Mutating a minibinder against an RNA 2',3'-cyclic phosphodiesterase

The starting design is a 93-residue minibinder that lays two helices and the loop between them against an RNA 2',3'-cyclic phosphodiesterase from Alteromonadaceae. All structures and binding effects described here are computed, and none has been measured.

Target sequence: MMRYFLGFDLSAKDKLAIEHWRSISLPHFERSIPAKNFHVTSVFLGQVTTTQLDLLTQSIEHCHENFKPFELHLDQYGYWSKPKILWLGCSGNIQAATQIHGRLKELSQQAGIVVSTKPYVPHVSIVRKAPNDPPSSLIAADFKVNFDQLHLFESVSGKSGVQYPIRQSWRLNPFARPQPGKR

Starting design: MKLSKKISKKLIKRLDKQLKYFKESITKYAKGEYKPLYDKNGKPLLSEELQIKIFEQHVRWQLKQNKKLTKEQIDEIVNYYVKQFKEFKKKLK

The binder's first helix meets target Ile24, Leu26, His28, Glu30 and Leu138, and its loop touches Ile24, Leu138 and Ile139. Its second helix lies against two target loops, one around Pro27 and the other running from Pro131 to Leu138. Each round mutates the best design so far, the incumbent, and is judged against it. Mutations always refer to binder residues.

Round 1 tries Gln18→Phe + Tyr21→Phe in the first helix. Gln18 hydrogen bonds to the backbone of target Leu26, and Tyr21 rests on target Ile24. Predicted binding is weaker, and the model finds no reliable placement for the variant. Phenylalanine cannot make glutamine's hydrogen bond, which may matter, but the two effects cannot be separated.

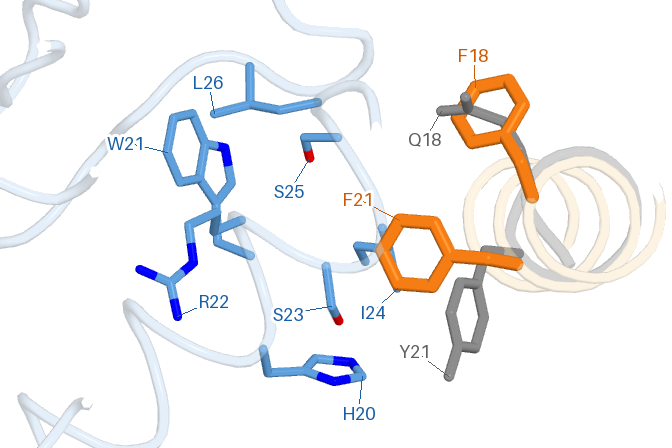
Gln18→Phe + Tyr21→Phe laid onto the incumbent's pose near target Ile24 and Leu26, with old side chains gray, new ones orange and target residues blue. In every panel, a dashed line is a polar contact in that particular model; the text goes by what most predictions agree on, which may be fewer bonds.

Round 2 makes Trp61→Arg in the second helix. The tryptophan lies against target Pro27, Phe29, Pro131, Asn132, Pro134 and Pro135, and hydrogen bonds to Asn132. The variant is less likely to bind, by the model, and its position is uncertain. A flexible, charged side chain is probably a poor substitute for a broad ring among prolines and a phenylalanine.

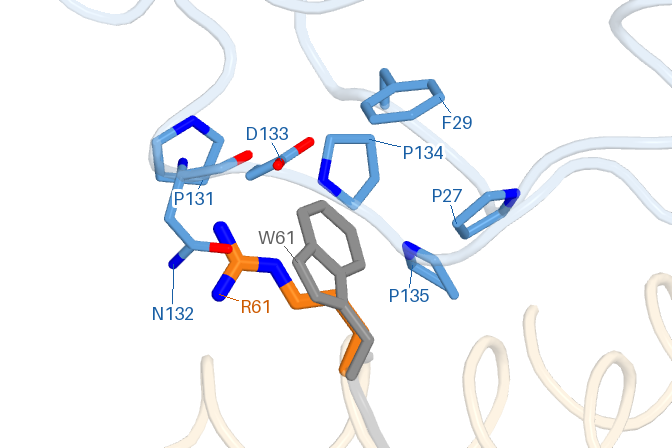
Trp61→Arg laid onto the incumbent's pose, with target Pro27, Phe29 and Pro131 through Pro135.

Round 3 tests His58→Asn, also in the second helix. His58 touches target Leu26, Pro27 and Pro135 and hydrogen bonds to the backbone of Ser136. Predicted binding is about the same, so the incumbent stays. Asn58 keeps both proline contacts while giving up Leu26 and the hydrogen bond, and binder Phe22 picks up target Ser25. A smaller neutral, polar residue appears adequate here.

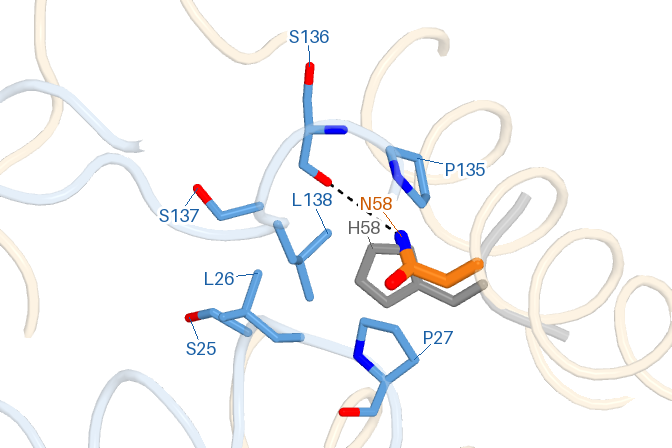
His58→Asn beside target Leu26, Pro27, Pro135 and Ser136.

Round 4 combines Tyr21→Glu + Ser25→Ala in the first helix. Tyr21 rests on target Ile24, while Ser25 only grazes Ile24, Leu138 and Ile139. Predicted binding is stronger, and this variant becomes the incumbent. Ala25 settles on Ile24, and Glu21 just brushes target Ser23. Elsewhere, binder Ile26 gains target Leu138 and binder Gln57 leaves Pro135. Alanine favors helices and suits a nonpolar neighbor, though either mutation could be responsible.

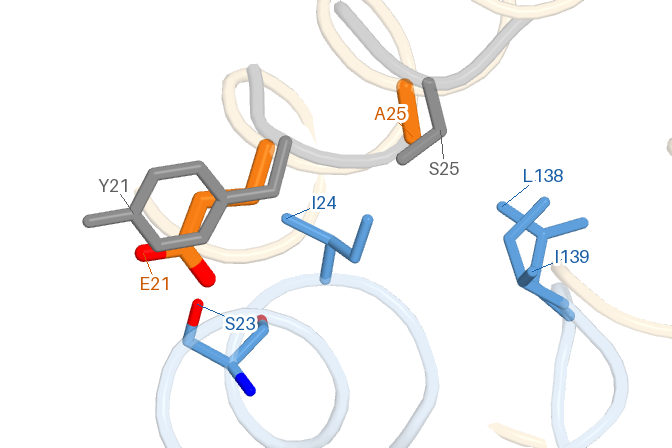
Tyr21→Glu + Ser25→Ala near target Ser23, Ile24, Leu138 and Ile139.

Round 5 introduces Leu37→Phe + Trp61→Leu. Leu37, in the binder's loop, touches target Ala140. Trp61 covers the proline-rich patch and now hydrogen bonds to the backbone of target Asp133 as well as to Asn132. The model rates binding as less likely and cannot place the variant with confidence. Leucine has neither the breadth of tryptophan nor its ring NH, a plausible cause, although Phe37 may contribute.

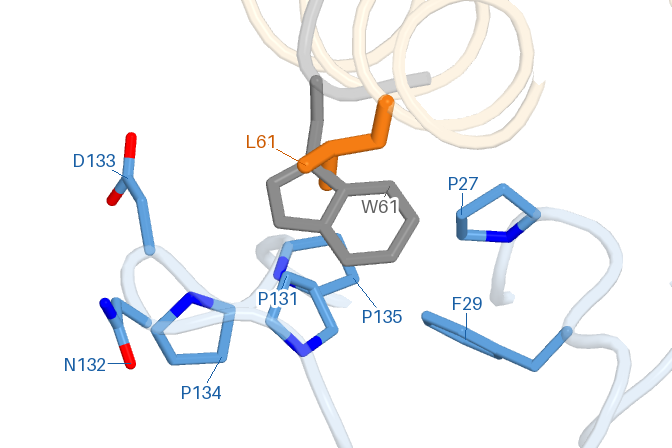
Trp61→Leu among target Pro27, Phe29, Pro131, Pro134 and Pro135.

Round 6 changes two loop residues, Pro36→His + Asn66→Asp, neither of which has a lasting contact with the target. Predicted binding is much stronger, and both mutations are carried forward. His36 lies against target Ala140 and Asp142, hydrogen bonding to the backbone of the former and to the latter, while Asp66 makes no steady contact. Binder Glu21 gains Ile24 and Leu37 gains Ile139, as Tyr34 leaves Ile24 and Leu46 leaves Leu138. Histidine offers hydrogen bond donors that proline lacks, making it the likelier contributor, though it is not tested alone.

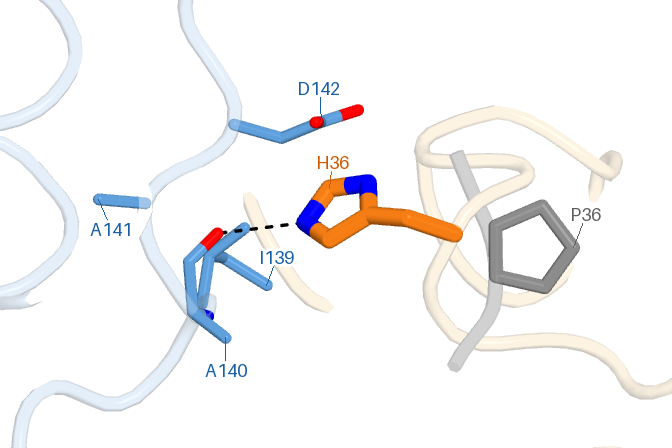
Pro36→His beside target Ala140 and Asp142, with the earlier binder overlaid on the new pose.

Round 7 makes His58→Phe, replacing the ring that sits among target Leu26, Pro27 and Pro135 and bonds to the Ser136 backbone. The variant is far less likely to bind, by the model. The binder shifts, putting Phe58 against target Ile24 through Pro27. Binder Arg14 loses His28 and its salt bridge to Glu30, while Lys17 and Gln18 engage His28 instead. Since asparagine was tolerated without the Ser136 bond, the trouble may be a larger, wholly nonpolar ring beside backbone polar groups.

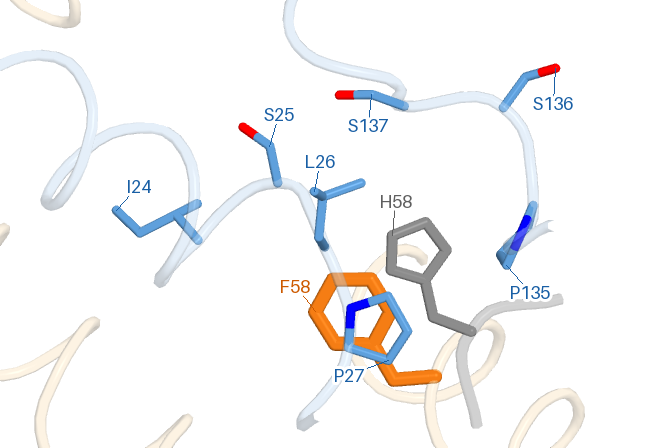
His58→Phe with target Ile24 through Pro27, Pro135 and Ser136.

Round 8 pairs Lys28→Arg + His36→Thr. Lys28, in the first helix, hardly reaches target His20, and His36 bonds to Ala140 and Asp142. Predicted binding is much weaker. Arg28 hydrogen bonds to His20 and binder Gln65 to Asn132, but Thr36 merely touches Asp142. Binder Arg14 also loses its hydrogen bond to His28, and Glu21 leaves Ile24. Threonine may be too short to replace histidine, though the arginine could share the blame.

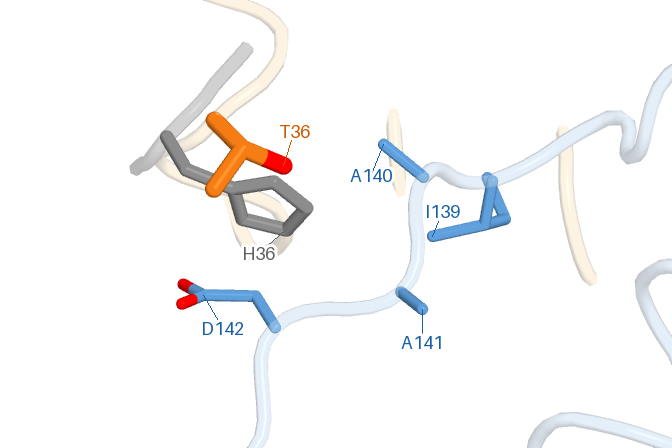
His36→Thr near target Ala140 and Asp142.

Round 9 applies Ala25→Ser + His36→Pro, restoring the starting residues where alanine touches target Ile24 and histidine holds Ala140 and Asp142. Again predicted binding is far weaker. Ser25 keeps Ile24 and bonds to its backbone, but Pro36 has no stable partner, and binder Arg14 lets go of His28. Asp66 is still present and does not preserve the earlier gain, which fits a role for His36 without excluding one for Ala25.

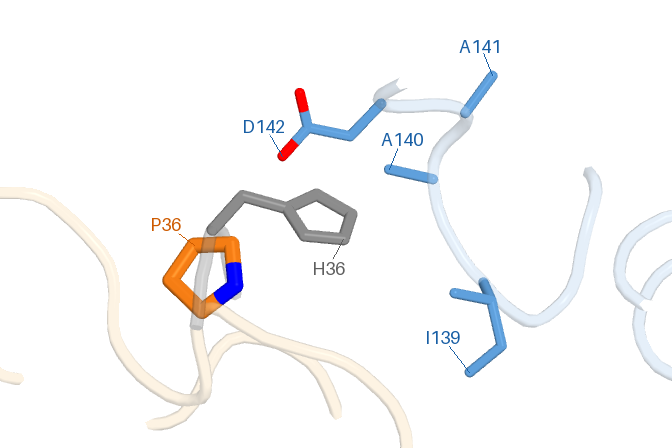
His36→Pro near target Ile139 through Asp142.

Round 10 tries Tyr34→Leu + His58→Phe. Tyr34, in the loop, rests on target Ile139, and His58 bridges Pro27 and Pro135. By the model, this variant is less likely to bind. The binder shifts much as in round 7, with Phe58 on target Ile24 through Pro27 and Leu34 on His20 and Ile24. The setback is smaller than with Phe58 alone, suggesting that leucine at 34 offsets some of the cost.

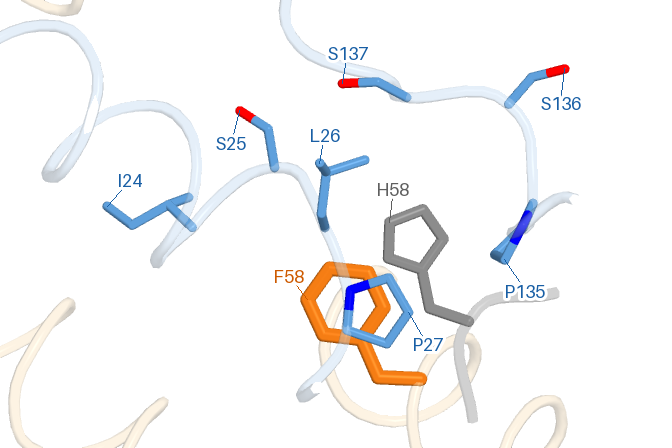
His58→Phe alongside target Ile24, Ser25, Leu26 and Pro27.

Round 11 makes Gln51→Leu + Gln57→Asp in the second helix. Gln51 skims target Leu138, and Gln57 touches Pro135 in the current incumbent. Predicted binding comes out much weaker. The new residues keep those same contacts, while the Arg14 hydrogen bond to target His28 and the Glu21 contact with Ile24 disappear. The local contacts do not explain so large a drop, although aspartate is generally unfavorable within a helix.

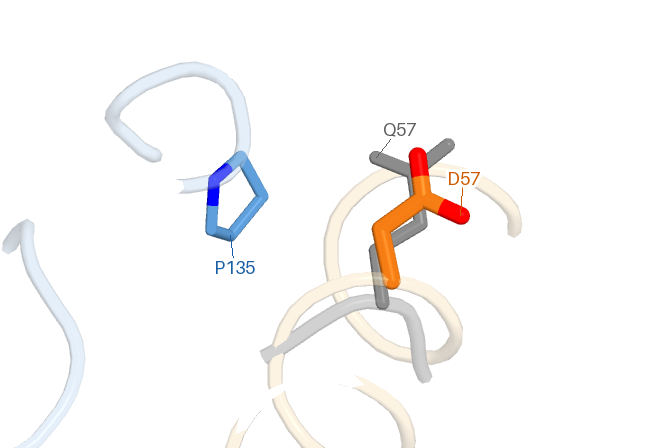
Gln57→Asp next to target Pro135.

Round 12 tests Phe22→Leu, at a first-helix position that rests on target Leu138. The model makes binding far less likely. Leu22 still reaches Leu138, and binder His58 and Gln62 gain contacts with Leu138 and His28, respectively. However, binder Tyr34 loses Ile139, His36 loses its hydrogen bond to Asp142, and Arg14 loses its bond to His28. The aromatic ring may support the surrounding interface in a way that the smaller leucine cannot.

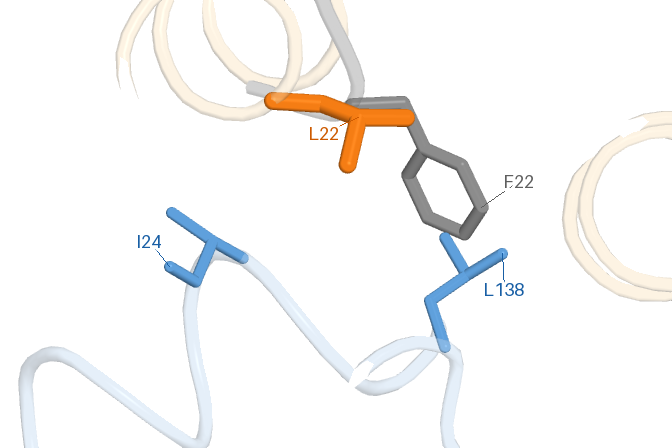
Phe22→Leu near target Ile24 and Leu138.

Round 13 combines Lys28→Arg + Ile54→Glu. Lys28 is at the fringe of target His20, and Ile54, in the second helix, presses on Leu138. Predicted binding is much weaker, and no dependable pose emerges. Burying a carboxylate against leucine is the likely problem, although the arginine's share is unknown.

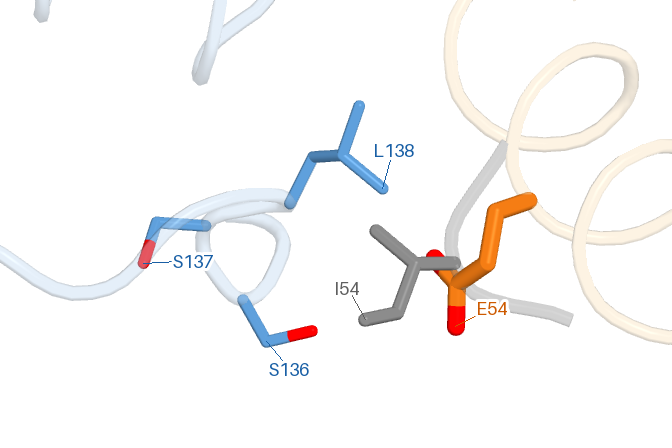
Ile54→Glu near target Ser136, Ser137 and Leu138.

Round 14 introduces His58→Glu + Gln62→Asn. His58 spans target Leu26, Pro27, Pro135 and Ser136, while Gln62, one helical turn on, hydrogen bonds to the backbone of His28. The variant is much less likely to bind, by the model, and it adopts a different pose. Glu58 touches Leu26 and Pro27 and bonds to the Leu26 backbone, but Asn62 holds nothing steadily. Charge at 58, shorter reach at 62, or both may be at fault.

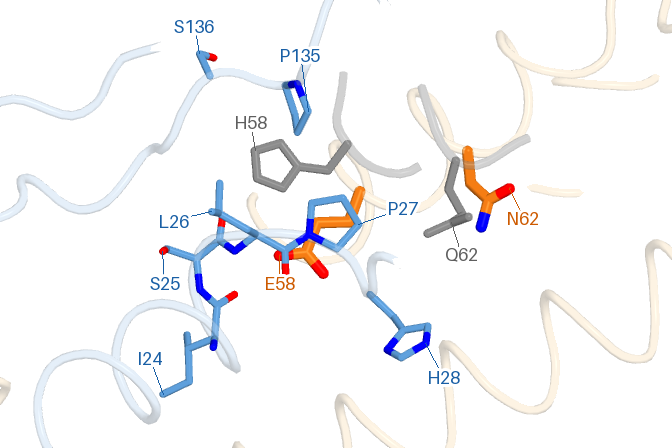
His58→Glu + Gln62→Asn with target Leu26, Pro27, His28 and Pro135.

Round 15 tries Gln18→Glu + Lys28→Arg. In the incumbent, Gln18 only brushes target Leu26 and Pro27, as Lys28 does His20. Predicted binding is weaker. Glu18 meets Pro27 and bonds to the His28 backbone, Arg28 bonds to His20, and binder Gln62 gains Pro27. Against this, Arg14 loses its hydrogen bond to His28 and Glu21 leaves Ile24. New hydrogen bonds need not repay the cost of taking charged groups out of water, but the contacts give no clear cause.

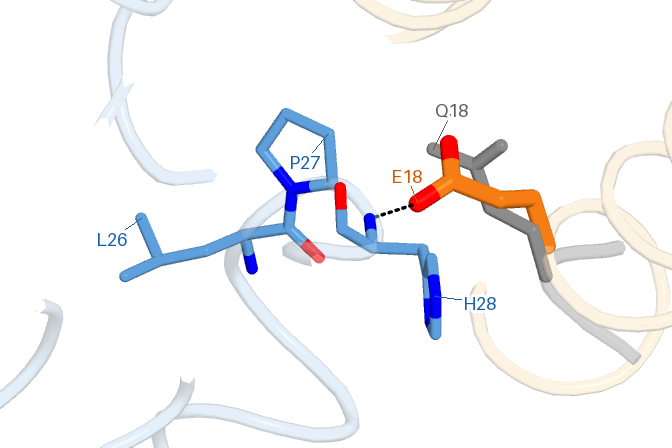
Gln18→Glu beside target Leu26, Pro27 and His28.

Round 16 makes His58→Phe + Trp61→Gln, changing both residues that lie across target Pro27 and Pro135. Much weaker binding is predicted, with no trustworthy placement. Phe58 was already costly alone, and glutamine probably cannot cover the proline-rich patch as tryptophan does.

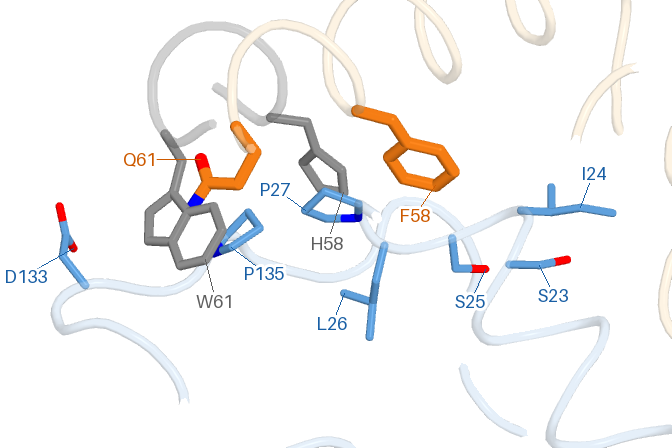
His58→Phe + Trp61→Gln near target Leu26, Pro27, Asp133 and Pro135.

Round 17 tests Tyr34→Met, at the loop position resting on target Ile139. The variant is more likely to bind, by the model, and becomes the incumbent. Met34 lies against target His20 and Ile24, and the binder shifts. Its Arg14 gives up His28 and Glu30, while Lys17 meets His28 and Gln18 touches Pro27 and bonds to the His28 backbone. As with Leu34, a nonaromatic, hydrophobic side chain seems to fit the target's helix. A similar exchange around His28 accompanied Phe58, so losing the Arg14 contacts is not necessarily harmful.

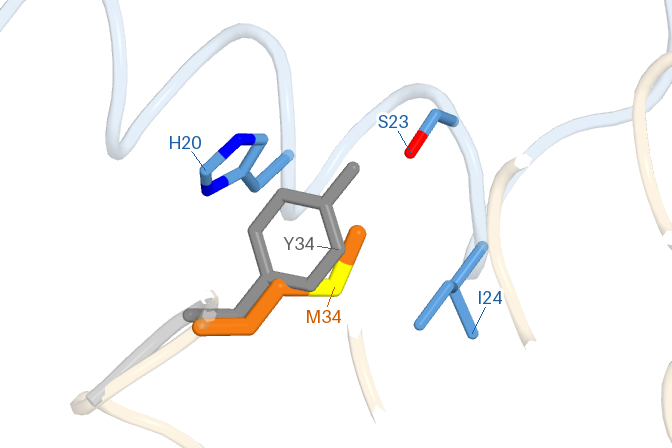
Tyr34→Met beside target His20, Ser23 and Ile24, with the earlier binder overlaid on the new pose.

The best design overall is that of round 17, carrying Tyr21→Glu + Ser25→Ala + Tyr34→Met + Pro36→His + Asn66→Asp. Its predicted binding is much stronger than that of the starting design, and the model is confident of the interface.

Final design: MKLSKKISKKLIKRLDKQLKEFKEAITKYAKGEMKHLYDKNGKPLLSEELQIKIFEQHVRWQLKQDKKLTKEQIDEIVNYYVKQFKEFKKKLK

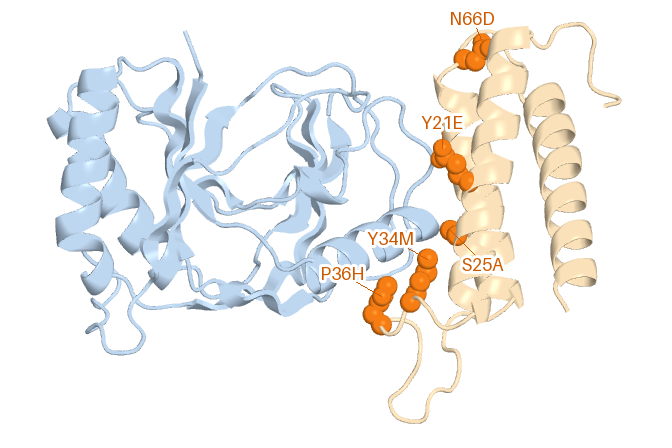
The final complex, with the target pale blue, the binder pale orange and side chains that differ from the start as orange spheres.

The predictions favor a binder that covers two largely nonpolar patches. Target Pro27, Phe29, Pro131, Pro134 and Pro135 call for a broad aromatic ring, supplied by binder Trp61, which also bonds to the Asp133 backbone. Target Ile24, Leu138 and Ile139 call for hydrophobic partners, with phenylalanine at binder position 22, methionine at 34, isoleucine at 54 and probably alanine at 25.

Around these patches, the predictions favor polar side chains of suitable reach. Position 58 takes histidine, which finally bonds to the backbone of target Ile24 and Ser25, and it tolerated asparagine in the starting design. Binder Gln18 and Gln62 bond to the His28 backbone, and Glu21 also bonds to His28. Histidine is favored at 36, although in the final pose it lies on target His20 and Trp21, so its earlier bonds to Ala140 and Asp142 may not be essential.

The clearest things to avoid, by the model, are arginine at 61, phenylalanine at 58 and leucine at 22, each unfavorable alone. Evidence from paired mutations also argues, less firmly, against other replacements for Trp61 or His36, arginine at 28, and acidic residues at 54, 57 or 58.